User: The target is a DUF6916 family protein from Sphingomonadales.

Target sequence: MSNTECIGWSDFAGREGRAYTLQAGGDLHEVTLEHAKHLGGAIRAGGSFRLAFRGPCEPVLPQAVYRLQGEDFDGEIFLVPISRDDTGTLYEAIFN

Starting nanobody, numbered sequentially along its chain: EVQLVESGGGLVQAGGSLRLSCVASGILIEDHIMAWYRQPPGNERDWVATIHKDSPLYADSVKGRFTVSRDNAKNTLYLQMNSLEPEDTATYYCWDYDNDIWGQGTLVTVSS

Expert: Every structure and outcome here comes from computational prediction, with nothing measured in a lab.

User: Is the binder with L57→R + D100→M predicted to bind the target more strongly?

Expert: No, it appears to bind more weakly, so the start remains the running best. Originally, L57 in the binder's CDR2 rests against target P81, I82 and S83, while D100 in CDR3 forms salt bridges with target K37 and R50. The candidate cannot be placed reliably on the target, and either mutation could be responsible.

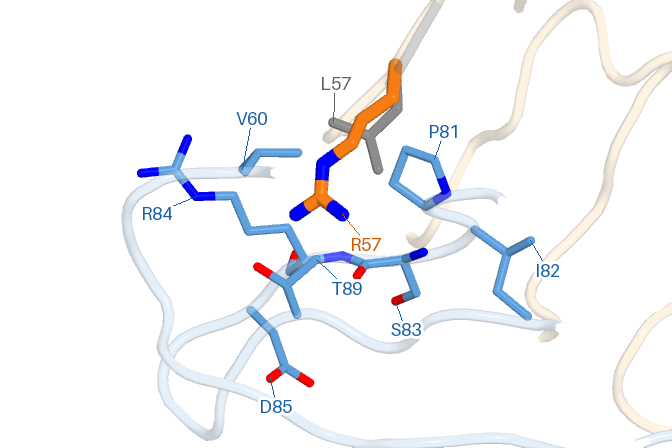
L57→R, overlaid on the earlier pose near target P81, I82 and S83, with the old side chain gray, the new one orange and target residues blue. Dashes in these pictures mark polar contacts in a single prediction; the text goes by what most predictions agree on, which may be fewer bonds.

User: Up, down or flat: how does S55→G + L57→V affect predicted binding?

Expert: Down, and neither mutation is kept. Binder S55 in CDR2 only grazes target R84, and the candidate has no dependable pose. Valine may be too short to cover leucine's patch, or glycine may loosen the loop; this pair cannot separate the two.

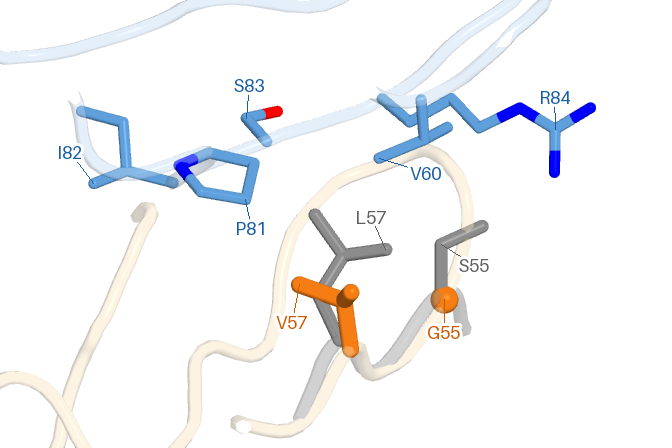
S55→G + L57→V, overlaid on the earlier pose near target P81, I82, S83 and R84.

User: What consequence does Y97→F have for binding?

Expert: Predicted binding becomes weaker, so the start stays. Y97 in the binder's CDR3 lies against target R50, I82 and L90. Phenylalanine keeps the ring and drops only the hydroxyl, yet the placement becomes uncertain. The contacts do not explain this, since they show no hydrogen bond from that hydroxyl.

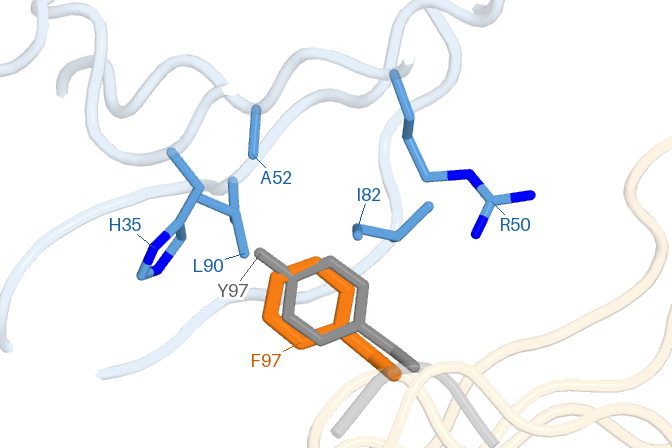
Y97→F beside target H35, R50, I82 and L90.

User: Would Y97→I make the binder better?

Expert: Probably not; it looks worse in the prediction and is dropped. No convincing pose emerges. Isoleucine is hydrophobic but lacks a flat face to lay against target R50, though ring loss cannot be the whole story, because phenylalanine also falls short in this background.

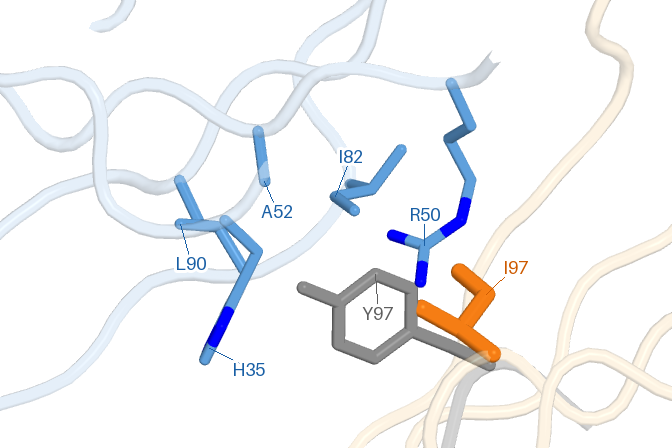
Y97→I beside target H35, R50, I82 and L90.

User: With D100→P, is binding tightened or loosened?

Expert: Tightened, by the look of the prediction, and this becomes the running best. The salt bridges to target K37 and R50 give way to proline nestling against K37 and L39. Elsewhere, binder Y37 reaches target I94, W95 gains a hydrogen bond to target E92, and W47 gains a backbone hydrogen bond to target Q63. Binder I33 loses target S83, and L57 loses target P81.

Exposed salt bridges often contribute little because water competes for the charges. Proline plausibly offers more by adding nonpolar contact and stiffening CDR3.

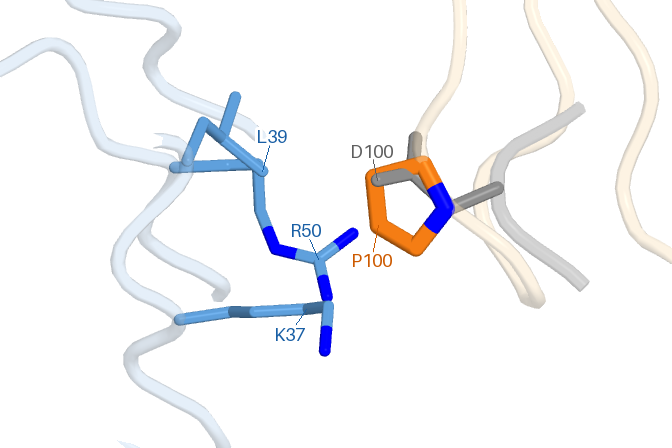
D100→P beside target K37, L39 and R50.

User: Which better describes W95→N: a stronger binder than the running best, or a weaker one?

Expert: A predicted weaker one, so W95 stays. This CDR3 tryptophan hydrogen-bonds to target E92 and leans on E92 and I94, whereas asparagine makes no lasting contact. Binder Y37 also loses target I94, and W102 loses its hydrogen bond to target N96. New contacts from binder I33 to target S83 and from the D98 backbone to target K37 do not compensate. The site seems to need the indole's reach and breadth as well as a donor.

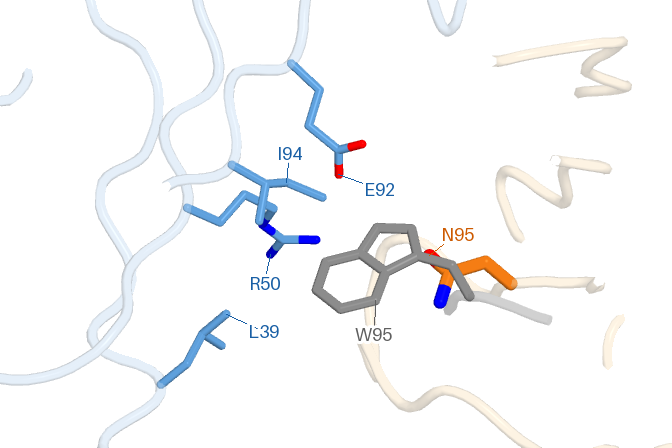
W95→N beside target L39, R50, E92 and I94.

User: Is T50→H predicted to bind more strongly?

Expert: No, it appears to bind far more weakly and is discarded. T50 in the binder's CDR2 sits against target I82, and with histidine the complex has no trustworthy arrangement. The ring is probably too bulky for so close an approach to the target's strand.

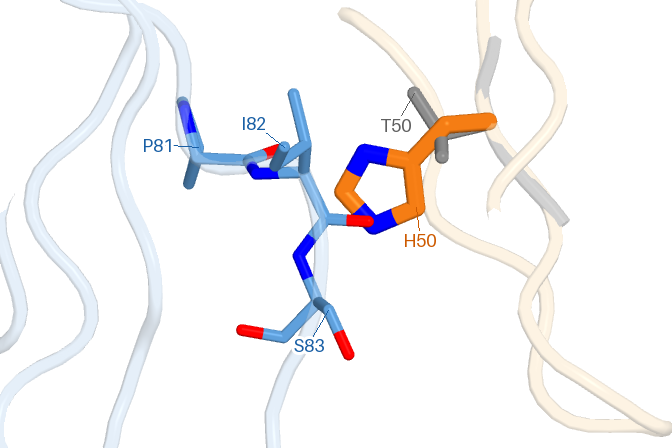
T50→H, overlaid on the earlier pose near target P81, I82 and S83.

User: Up, down or flat for L28→N + Y97→F?

Expert: Up, in the prediction, and both mutations join D100→P in the running best. Position 28 in the binder's CDR1 makes no persistent target contact before or after. F97 keeps tyrosine's backbone hydrogen bond to target R50 and its contacts with R50, A52, I82, L90 and E92, and adds H35. Binder I33 regains target S83, and the D98 backbone bonds to target K37.

Y97→F alone scores against the starting design as a predicted loss, so context matters. The difference could come from P100, from N28 or from both, and neither new mutation can take sole credit.

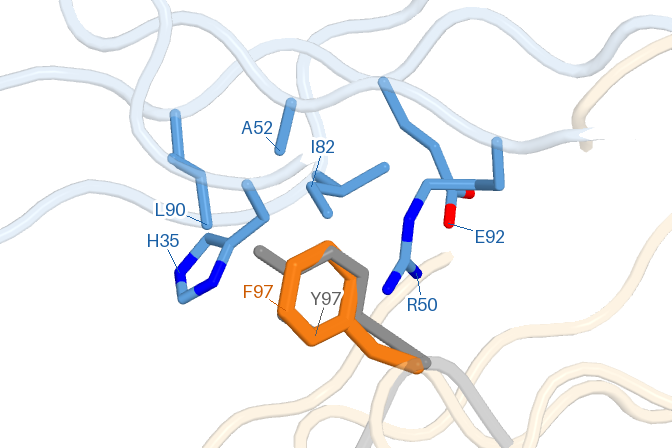
Y97→F beside target H35, R50, A52, I82, L90 and E92.

User: What does D98→F do to binding?

Expert: Predicted binding becomes much weaker, so D98 stays. This binder CDR3 residue bonds to target K37 through its backbone, and the candidate has no reliable pose. Phenylalanine could in principle make the same bond, so the contacts leave the loss unexplained. Aspartate may help shape the loop or complement the nearby positive charge.

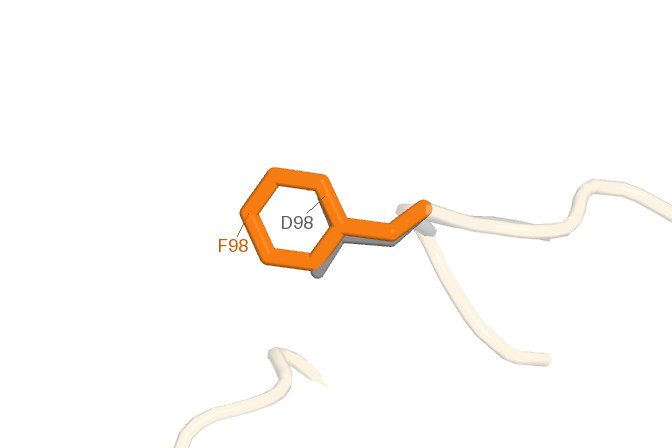
D98→F, overlaid on the earlier pose, with no target residue close enough to draw.

User: Would H52→Y improve the binder?

Expert: Probably not; it is predicted to be far worse and is set aside. H52 in the binder's CDR2 hydrogen-bonds to target S83, while tyrosine merely brushes S83 and D85. Its hydroxyl lies farther out than histidine's nitrogens, probably in the wrong place for that bond.

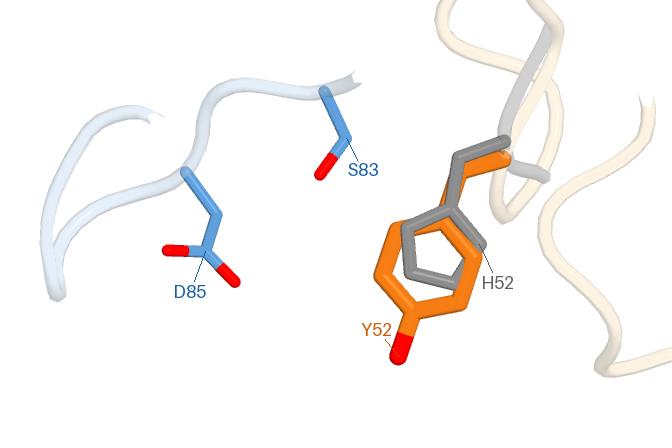
H52→Y beside target S83 and D85.

User: Does I33→S tighten or loosen binding?

Expert: It loosens it greatly, according to the prediction, so I33 stays. This residue in the binder's CDR1 presses against target I82 and S83, and with serine no clear pose is found. A small polar side chain likely leaves the hydrophobic I82 poorly covered.

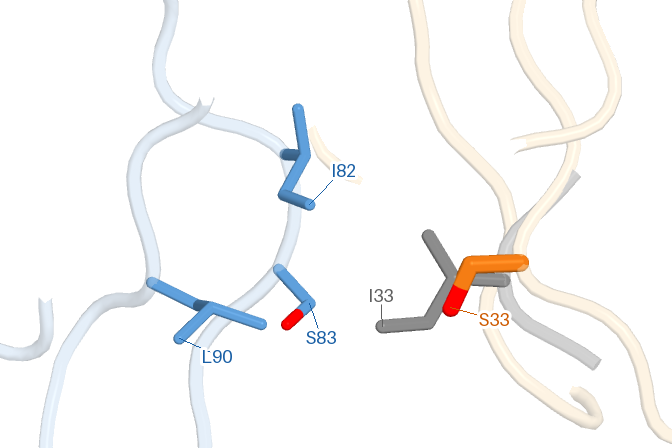
I33→S beside target I82, S83 and L90.

User: Is T50→S a stronger binder than the running best, or a weaker one?

Expert: A much stronger one, as modelled, and it becomes the running best. Binder S50 still touches target I82 and now also hydrogen-bonds to its backbone, although binder L57 and F97 lose contact with I82. Removing threonine's methyl group probably lets the hydroxyl turn toward the strand. Together with the histidine result, this suggests a tight space suited to a small polar residue.

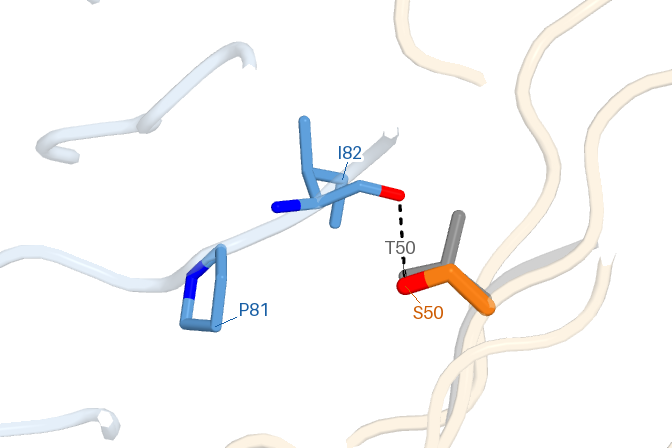
T50→S beside target P81 and I82.

User: Is K53→R expected to bind more strongly?

Expert: No, it appears comparable, and the running best keeps K53. Neither lysine nor arginine holds on to the target from this spot in the binder's CDR2, which fits a neutral exchange of one positive side chain for another.

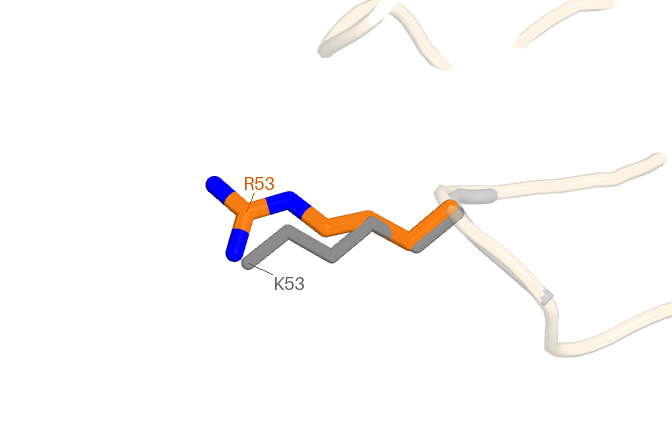
K53→R, with no target residue close enough to draw.

User: Up, down or flat with I33→G?

Expert: Sharply down, by prediction, and it is not kept. Glycine removes the binder side chain that meets target I82 and S83, and the pose becomes uncertain. Since serine fares similarly, the likely common cause is the loss of hydrophobic bulk.

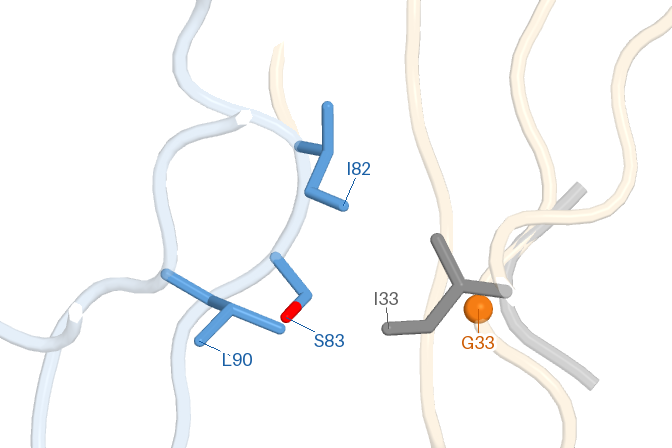
I33→G beside target I82, S83 and L90.

User: What consequence does F97→W + P100→K have?

Expert: Computed binding becomes far weaker, so both are dropped. Binder F97 fits among target H35, R50, A52, L90 and E92, and P100 lies against target K37 and L39; the candidate cannot be positioned with any certainty. Tryptophan may overfill its site, while lysine removes proline's rigidity and brings positive charge near target K37 and R50. Their separate effects are unknown.

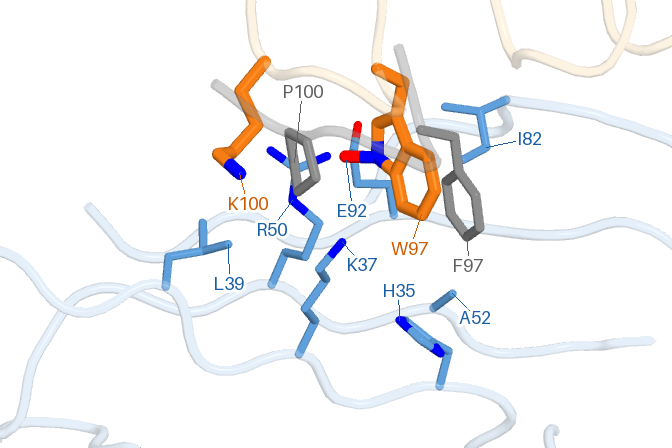
F97→W + P100→K beside target H35, K37, L39, R50, A52 and E92.

User: Would L57→F make the binder better?

Expert: Probably not; it looks far worse in the prediction, so L57 stays. Binder L57 touches target S83, whereas phenylalanine spreads across V60, P81, I82 and S83. Binder H52 also settles against target S83, and F97 regains target I82. However, binder S50 loses its hydrogen bond to the target I82 backbone, and W47 loses its backbone bond to target Q63. The larger ring apparently shifts the interface, and the wider contact does not repay those losses.

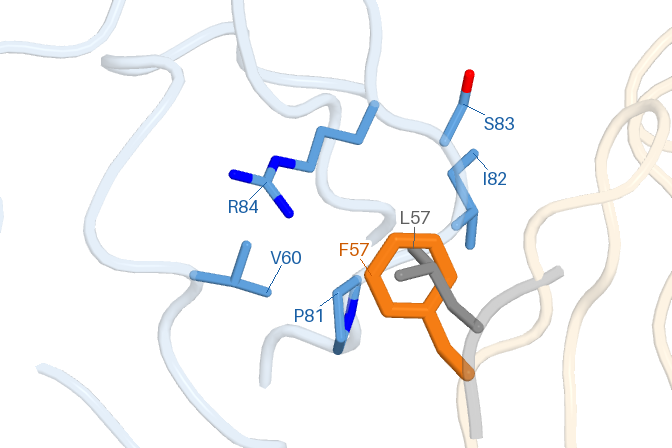
L57→F beside target V60, P81, I82, S83 and R84.

User: Which design is best overall?

Expert: The one carrying L28→N + T50→S + Y97→F + D100→P. It is predicted to bind far better than the start, with a confidently modelled interface.

Final sequence: EVQLVESGGGLVQAGGSLRLSCVASGINIEDHIMAWYRQPPGNERDWVASIHKDSPLYADSVKGRFTVSRDNAKNTLYLQMNSLEPEDTATYYCWDFDNPIWGQGTLVTVSS

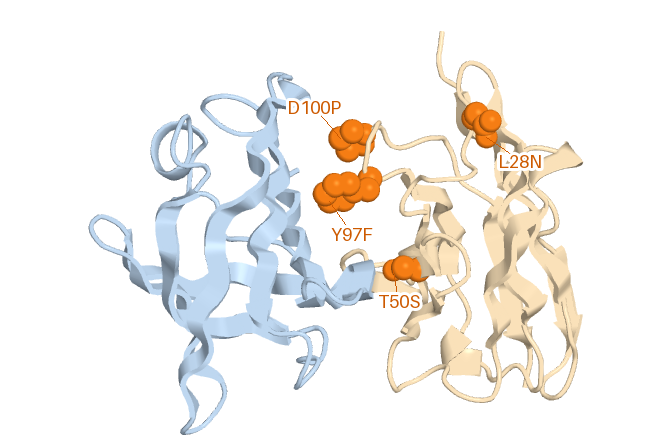
The whole final complex, with the target pale blue, the binder pale orange and side chains that differ from the start as orange spheres.

User: What does this target want from a binder?

Expert: The predictions favor a close fit along the target strand holding I82 and S83. On the binder, that means hydrophobic bulk at 33, a small serine at 50 bonding to the strand's backbone, histidine at 52 bonding to S83, and leucine at 57.

In CDR3, they favor tryptophan at 95 against target E92 and I94, aspartate at 98, and proline at 100 against target K37 and L39, even at the cost of salt bridges. Position 97 carries an aromatic ring beside target R50 and L90, with phenylalanine favored only in the company of N28 and P100.

The binder's framework contributes too: Y37 meets target E92 and I94, E44 meets M1 and S2, W47 meets Q63, V80 and P81, and W102 meets I94 and N96. None of these is varied, so their preferences remain open.

The predictions argue against shrinking binder positions 33 or 95, and against placing larger rings at 50, 52, 57 or 98. Extra contact is a poor bargain here when it displaces well-placed hydrogen bonds.